User: Which surface of this ACP phosphodiesterase from Halioglobus does my nanobody cover?

Target: MNHLAHFHLAWPDRALVVGGLEGDYLKGPLPDDIDAGLRRGVRLHRLVDAYTDHHPTIAALRAKFPPELRRFAGILTDLAFDHYLTRHWETYSDLRLEDFTQMTYLSLQEHRSLLSPPARRMAQRMQDYDILSAYGDWHAVPASASRVGEKLRRGNPLTATAPALEKLRPELESAFLDFYPKLLAYAGQQRSDLAADN

Starting nanobody: QVQLVESGGGSVQPGESLRLSCQASGRIFSRMSMAWYRQAPGKQRELVARITRRSGTNYGDSAWGRFTISRDNTRNTVYLQMTSLNVEDTAVYYCNGVEIFIGIFLELDEYWGRGTQVTVSS

Folding the sequences together gives this model.
Amino acid sequence: MNHLAHFHLAWPDRALVVGGLEGDYLKGPLPDDIDAGLRRGVRLHRLVDAYTDHHPTIAALRAKFPPELRRFAGILTDLAFDHYLTRHWETYSDLRLEDFTQMTYLSLQEHRSLLSPPARRMAQRMQDYDILSAYGDWHAVPASASRVGEKLRRGNPLTATAPALEKLRPELESAFLDFYPKLLAYAGQQRSDLAADN
Amino acid sequence: QVQLVESGGGSVQPGESLRLSCQASGRIFSRMSMAWYRQAPGKQRELVARITRRSGTNYGDSAWGRFTISRDNTRNTVYLQMTSLNVEDTAVYYCNGVEIFIGIFLELDEYWGRGTQVTVSS
Repeated sequence: MNHLAHFHLAWPDRALVVGGLEGDYLKGPLPDDIDAGLRRGVRLHRLVDAYTDHHPTIAALRAKFPPELRRFAGILTDLAFDHYLTRHWETYSDLRLEDFTQMTYLSLQEHRSLLSPPARRMAQRMQDYDILSAYGDWHAVPASASRVGEKLRRGNPLTATAPALEKLRPELESAFLDFYPKLLAYAGQQRSDLAADN
Repeated sequence: QVQLVESGGGSVQPGESLRLSCQASGRIFSRMSMAWYRQAPGKQRELVARITRRSGTNYGDSAWGRFTISRDNTRNTVYLQMTSLNVEDTAVYYCNGVEIFIGIFLELDEYWGRGTQVTVSS
């Protein structure tokens, strides 16, 4: 899953929200002296990604990608699923999306001292440019994939994903609607287990 | 490729108003965060106003209460309405656009106009 989903699954626990961002930056064994709330948030982030990466619904969806894009299906699916989370937002939240994104930005700034320098910069960019709202635009998915492809190598297949993604839109949406309720239930259980261990 | 073209600059007297416009080429305007910056002679460039994709606004200290940023996505245009101008507002005003990408690996792409001169003198 991408940024919006990680924040939504962590909500309303502010420490889990902070770890929802930091989990993209803090890799490997967690330091012994890490803040306990941040530790739980990074662990939840990793559990969500591992559950997503190994789920049968995601494996079936990957097989529907053109062969040249299959090794990138995880990146493309993560972007697309956060987009479909915005499309179906009212099903999964009592908050308006605009209110959720603003409360998320405020939570990240209030806890900025827990964030690593690169995560702190990303949190500031999210607030300054309202980055989470960009998931609501379908065209941001192929455009962002193209940007990743340009960084990896000239001629990378990610630079030309728009036609394939447009053809796969129904499958991506159907897979999201099947998967996200299961991910919500899983994340809810993991949050309870992580709280009990502490 | 995006080009940003400013217009509406000129000379005015203190207390008067001006409206700056910036038109963007290309299809990506609706995905961009837009801003106005200014640079007075011998000073660092400073933020005047920013407007997000969803029209959320943020103002620099010098602009607060006197300037209004707005956007028209159908015309690919961002505006700066300036009122109660004073001599300290004399500067080159630059249109800025930031293309917003989603994901964890992405940096922002920044675009700048050539600027438009605003001169406030009695």

Expert: A mostly helical one. The binder's CDR3 reaches from target His3 and Asp24 across Leu79 and Tyr135 to Arg147 and Lys151, while CDR1 and CDR2 sit near target residues 128 to 137. Numbering is sequential along each chain, not an antibody scheme. All structures and binding effects here are predictions, not experimental measurements.

User: What do I104R and L106A do in CDR3?

Expert: This candidate is predicted to bind more tightly and becomes the template. Ile104 only rests against target Asp24, whereas arginine adds a salt bridge to it and backbone hydrogen bonds to Asn2 and His3. Binder Ala106 settles against target Met122 and Ile131, which leucine reaches weakly or not at all, and its backbone bonds to Arg125. Either substitution could supply the gain.

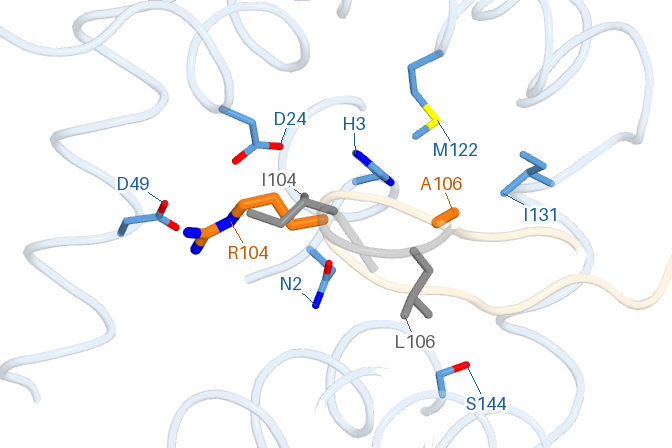
I104R and L106A near target Asp24, Met122 and Ile131, with old side chains gray, new ones orange and target residues blue. Throughout, dashed lines are the polar contacts of just the one model drawn; a bond that most other predictions lack is treated as absent in the text.

User: And F101W with E107K?

Expert: The pair is computed to be unfavorable. Binder Glu107 forms salt bridges with target Arg147 and Lys151; lysine gives these up and brings like charges together, a plausible cost. Binder Trp101 retains phenylalanine's contacts with target Ala143 and Arg147 but loses Ser144.

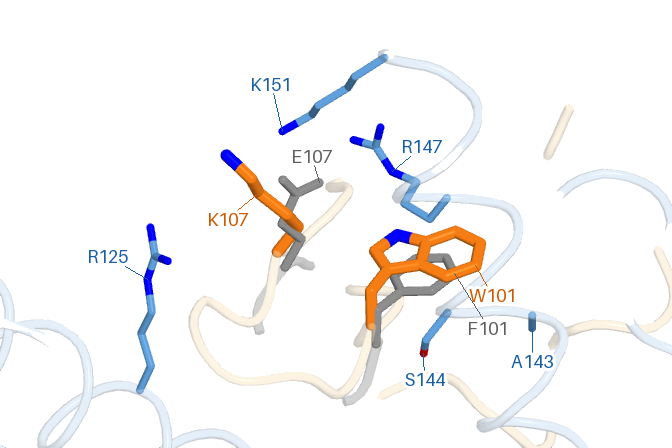
F101W and E107K beside target Ala143, Ser144, Arg147 and Lys151.

User: What about G103S and L108F?

Expert: The candidate is predicted to bind more weakly. Binder Gly103 makes backbone hydrogen bonds to target His3 and Tyr135, and serine keeps neither. That may outweigh the contact binder Phe108 adds with target Ile131, beyond leucine's Arg125 and Tyr129.

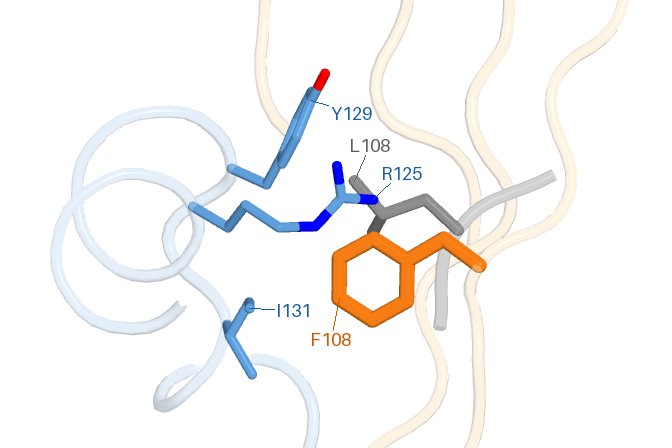
L108F with target Arg125, Tyr129 and Ile131.

User: How do I100P and D109N fare?

Expert: They are computed to be unfavorable. Binder Ile100 lies against target Tyr129, Ile131 and Ala134, which proline only grazes. Neutral Asn109 also gives up the binder's aspartate salt bridge to target Arg147. Both losses could matter.

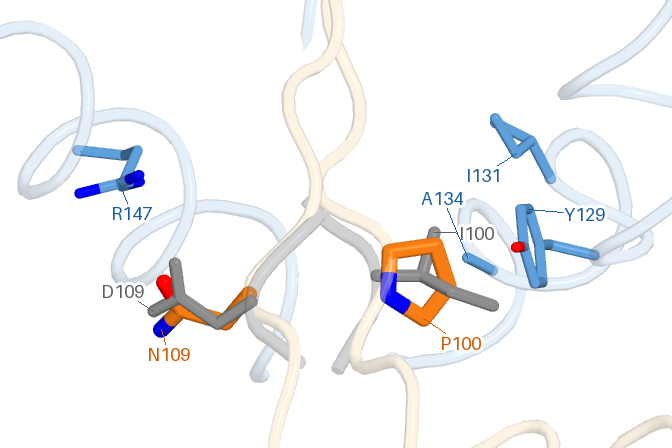
I100P and D109N near target Tyr129, Ile131, Ala134 and Arg147.

User: What happens with I102A and G103Q?

Expert: This candidate is predicted to bind far more weakly. Binder Ile102 nestles among target Leu79, Ala134, Tyr135, Ala140 and Val141, and alanine seems too short for that largely hydrophobic patch. Binder Gln103 touches target Ile131 and Tyr135 but lacks glycine's backbone bonds.

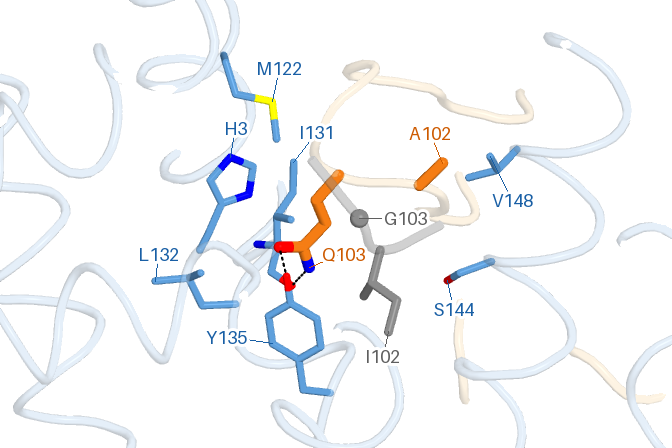
I102A and G103Q with target His3, Ile131, Tyr135 and Ser144.

User: And G103Y with F105R?

Expert: The combination is computed to be unfavorable. Binder Tyr103 reaches target Ile75, Leu79 and Val148, again at the expense of the backbone bonds. Binder Arg105 lies against target Asp24 and Tyr25 as phenylalanine does, so position 103 is the likelier cause.

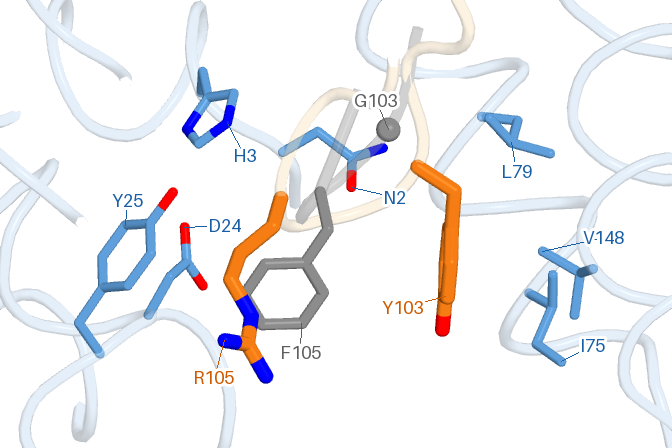
G103Y and F105R near target Asp24, Tyr25, Ile75, Leu79 and Val148.

User: What about S33V in CDR1 and R53I in CDR2?

Expert: Together they are computed to be favorable, and both enter the template. Binder Val33 offers a nonpolar surface to the ring of target Tyr129, which serine only brushes, and this may account for the gain. Binder Ile53 loses arginine's hydrogen bonds to target Ser133 and has no lasting contact here, so the contacts explain no benefit from it.

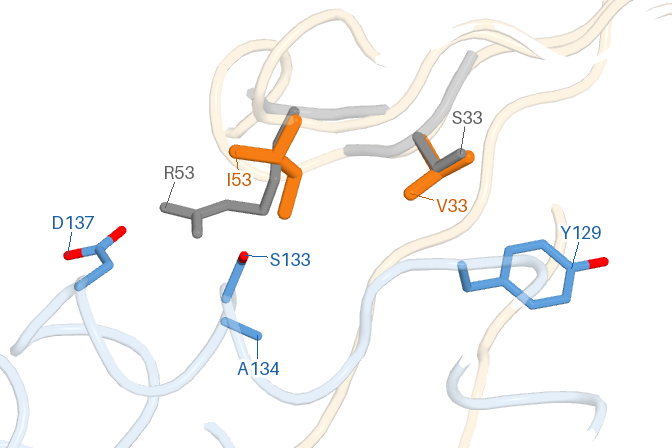
R53I and S33V beside target Tyr129, Ser133 and Ala134.

User: Do F105Y and E107D change anything?

Expert: Predicted binding is about the same, so the template stands. Binder Tyr105 keeps the ring's contacts and adds a hydrogen bond to the backbone of target Asp24. Binder Asp107, though shorter than glutamate, still forms salt bridges with target Arg147 and Lys151.

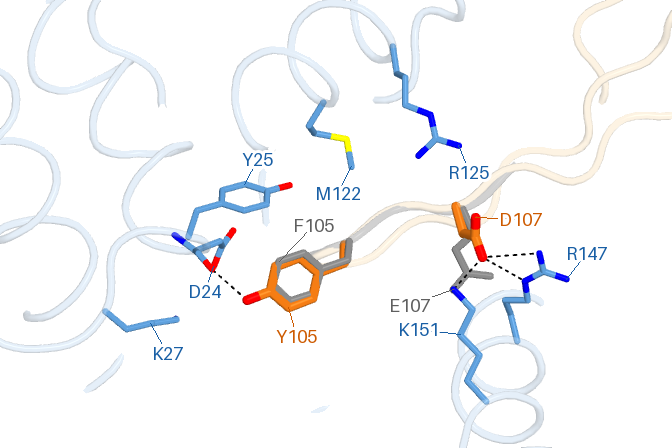
E107D and F105Y with target Asp24, Tyr25, Arg147 and Lys151.

User: And I102V with R104P?

Expert: The pair is computed to be roughly neutral and is not kept. Binder Val102 holds target Ala134, Tyr135 and the backbone bond to Ser144, but loses Leu79, Ala140 and Val141. Binder Pro104 keeps the backbone bond to target His3 while giving up arginine's salt bridges, which in this template reach Asp24, Asp49 and Asp78. The contacts do not explain why so much loss costs so little.

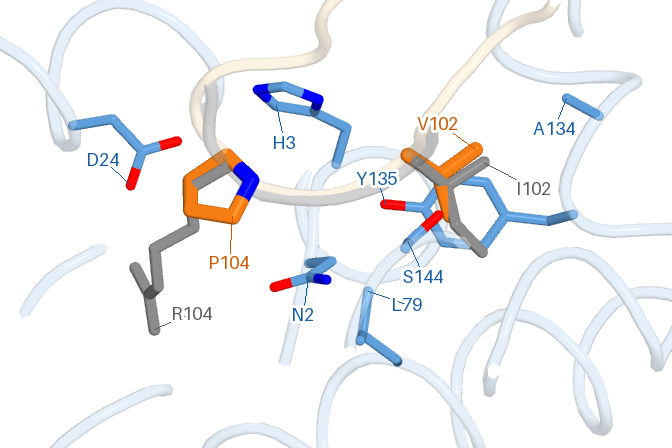
I102V and R104P near target His3, Asp24, Leu79 and Tyr135.

User: How about R50F in CDR2 with E107W?

Expert: That candidate is predicted to bind more weakly. Binder Phe50 keeps arginine's contact with target Tyr129 but loses Asp128. Binder Trp107 leans against target Arg147 and Lys151 without salt bridges, suggesting that bulk is a poor replacement for polar pairing.

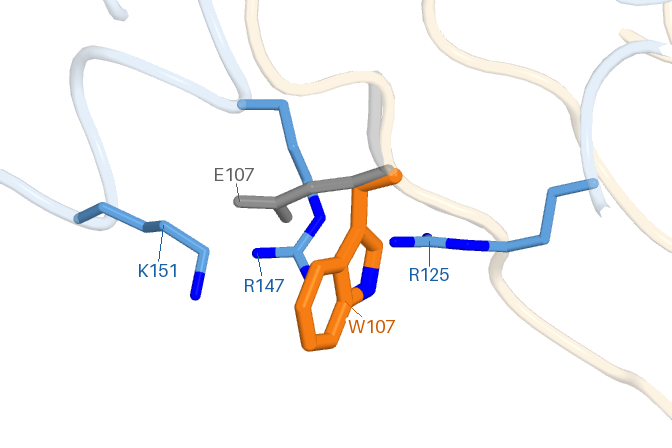
E107W beside target Arg125, Arg147 and Lys151.

User: What follows from F101I and R104G?

Expert: They are computed to be strongly unfavorable. Binder Ile101 loses the ring's contact with target Ala143. Gly104 forfeits the binder's salt bridges there and, unlike proline in the earlier candidate, the backbone bond to target His3. Its neighbors Gly103 and Phe105 also lose contacts, so added flexibility may unsettle the loop.

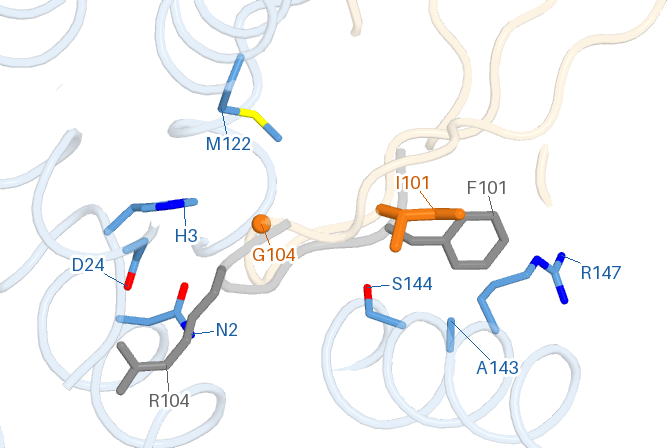
R104G and F101I with target His3, Asp24, Ala143 and Arg147.

User: And R104P paired with L108R?

Expert: This candidate is predicted to bind much more weakly. Binder Arg108 hydrogen-bonds to target Tyr129 but puts a positive charge beside Arg125, where leucine offers a nonpolar contact. Binder Pro104 now loses the bond to target His3 along with the salt bridges. Since R104P is tolerated alongside I102V, L108R or the combination is the likelier problem.

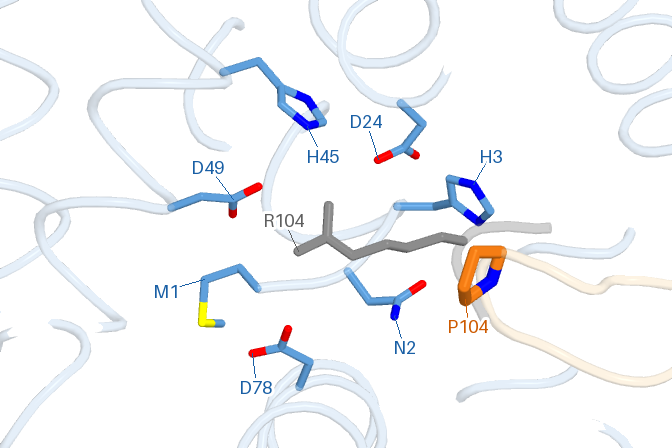
R104P near target His3, Asp24, Asp49 and Asp78.

User: What do R50Q and G103F do?

Expert: They are computed to be highly unfavorable. Binder Gln50 only skims target Asp128 and Tyr129, which arginine lies against. Binder Phe103 trades glycine's backbone bonds for contact with target Leu79 and Val148, and neighboring Arg104 loses its salt bridge to target Asp24, suggesting a shifted loop.

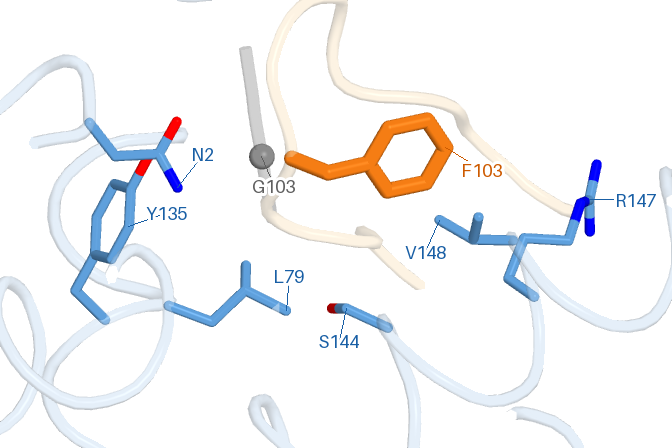
G103F with target Leu79, Tyr135 and Val148.

User: And F101L with G103V?

Expert: Far weaker binding is predicted. Binder Leu101 keeps target Arg147 but loses Ala143 and Ser144. Binder Val103 meets target Leu79, Ser144 and Val148, yet the backbone bonds disappear, as does the salt bridge from binder Glu107 to target Arg147. A branched side chain may not suit the shape glycine allows.

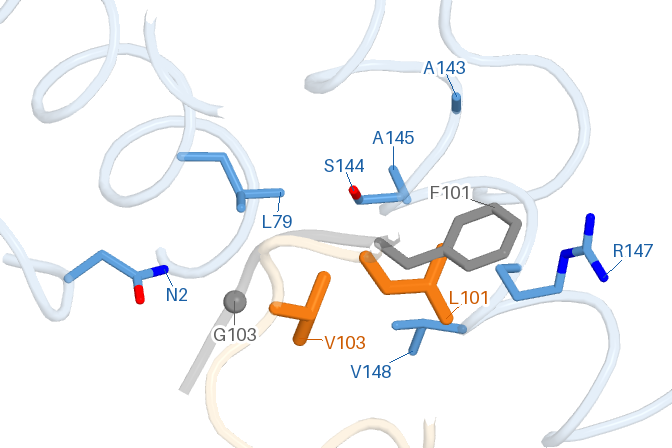
G103V and F101L near target Leu79, Ala143, Ser144, Arg147 and Val148.

User: What about R50Y and T52S, both in CDR2?

Expert: The candidate is predicted to bind far more weakly. Binder Tyr50 loses target Tyr129 and only grazes Asp128. Binder Ser52, lacking threonine's methyl group, has no lasting contact with target Asp130. CDR2 appears to lose much of its hold on this stretch.

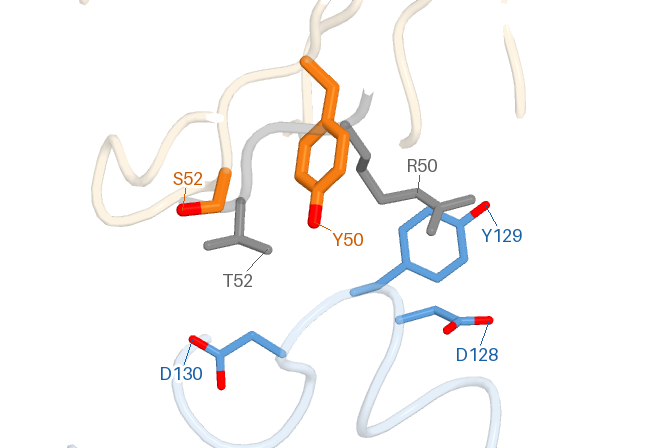
R50Y and T52S beside target Asp128, Tyr129 and Asp130.

User: How do F105T and L108Q compare with the template?

Expert: They are computed to make little difference, and the template stays. Binder Thr105 keeps target Tyr25 but loses Asp24, while binder Gln108 only brushes leucine's partners, target Arg125 and Tyr129. Neither large hydrophobic side chain seems essential.

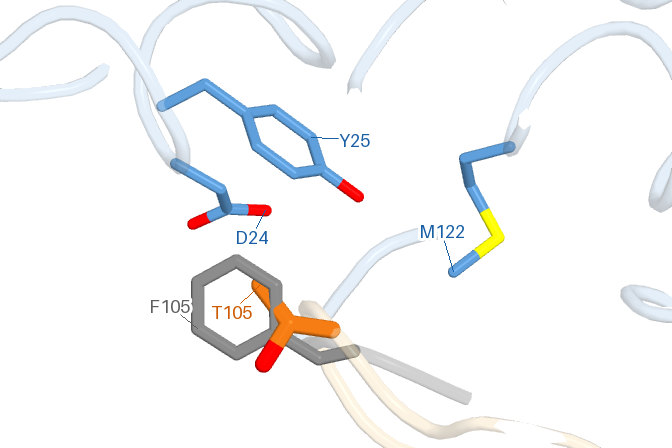
F105T with target Asp24, Tyr25 and Met122.

User: And E107Q with E110H?

Expert: This candidate is predicted to bind more tightly and becomes the template. Binder Gln107 replaces glutamate's salt bridges to target Arg147 and Lys151 with hydrogen bonds, so polar pairing there apparently needs no charge. Binder His110 just brushes target Tyr129, where glutamate has no lasting contact. These contacts do not clearly explain the gain or show which substitution provides it.

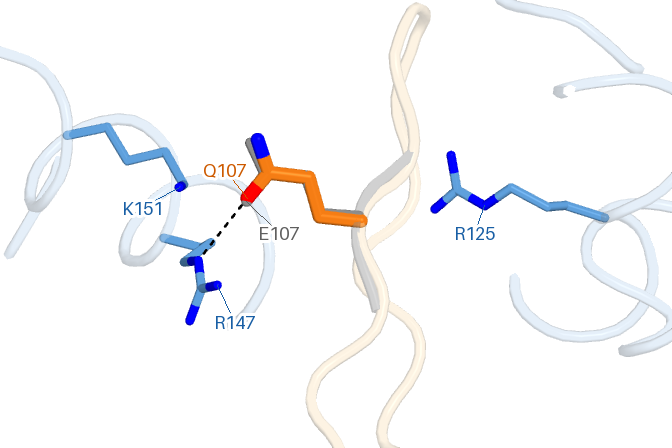
E107Q beside target Arg125, Arg147 and Lys151.

User: What about I53F with G103S?

Expert: The pair is computed to be unfavorable. In this template binder Ile53 does touch target Ser133 and Ala134, and phenylalanine does likewise. Binder Ser103 again loses the backbone bonds to target His3 and Tyr135, making it the more probable cause.

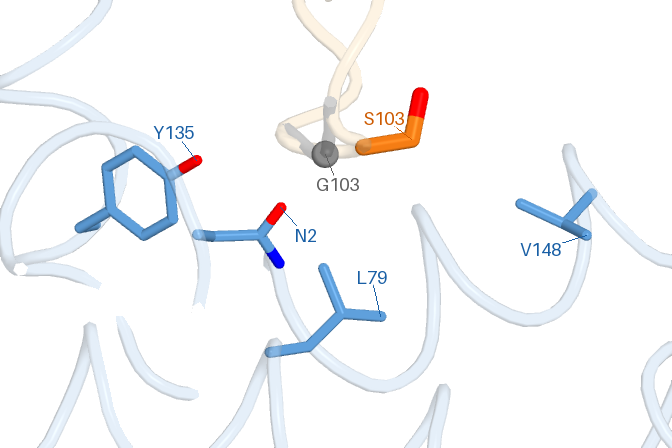
G103S near target Asn2, Leu79, Tyr135 and Val148.

User: Which design is best overall?

Expert: The one carrying S33V, R53I, I104R, L106A, E107Q and E110H. It is predicted to bind far more tightly than the starting nanobody, with a confidently modelled interface.

Final nanobody: QVQLVESGGGSVQPGESLRLSCQASGRIFSRMVMAWYRQAPGKQRELVARITIRSGTNYGDSAWGRFTISRDNTRNTVYLQMTSLNVEDTAVYYCNGVEIFIGRFAQLDHYWGRGTQVTVSS

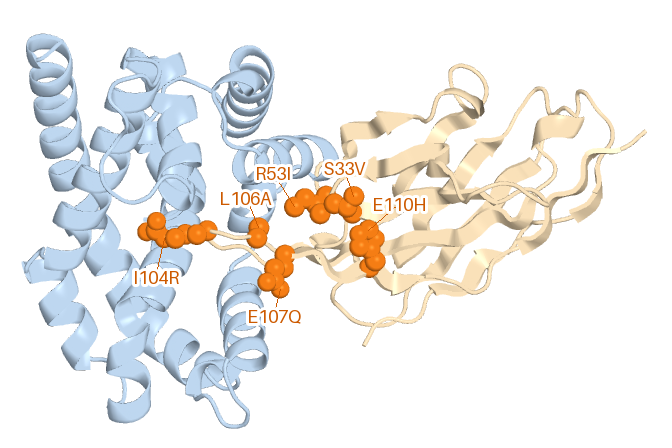
The whole final complex, with the target pale blue, the binder pale orange and side chains that differ from the start as orange spheres.

User: So what does this target want from a binder?

Expert: Substitutions come in pairs, so individual roles are inferred. The predictions most consistently favor glycine at binder position 103, bonding through its backbone to target His3 and Tyr135. Around it they favor hydrophobic side chains: Ile100 against target Ile131 and Ala134, Phe101 against Ala143, Ser144 and Arg147, and isoleucine or valine at 102 against Ala134 and Tyr135.

Binder Arg104 suits the target's acidic Asp24, Asp49 and Asp78, though proline is tolerated in one pairing, and a small Ala106 fits against target Met122 and Ile131. Facing target Arg147 and Lys151, the predictions favor glutamine or an acid at binder position 107, with Asp109 nearby. Outside CDR3, they favor binder Val33, Arg50 and Thr52 along target Asp128, Tyr129 and Asp130. Binder position 105 is more permissive.

They weigh against any tested side chain at binder position 103, proline at 100, alanine at 102, glycine at 104, tryptophan at 107, replacing Arg50 or Phe101, and positive charge at 107 or 108, beside the target's own basic residues.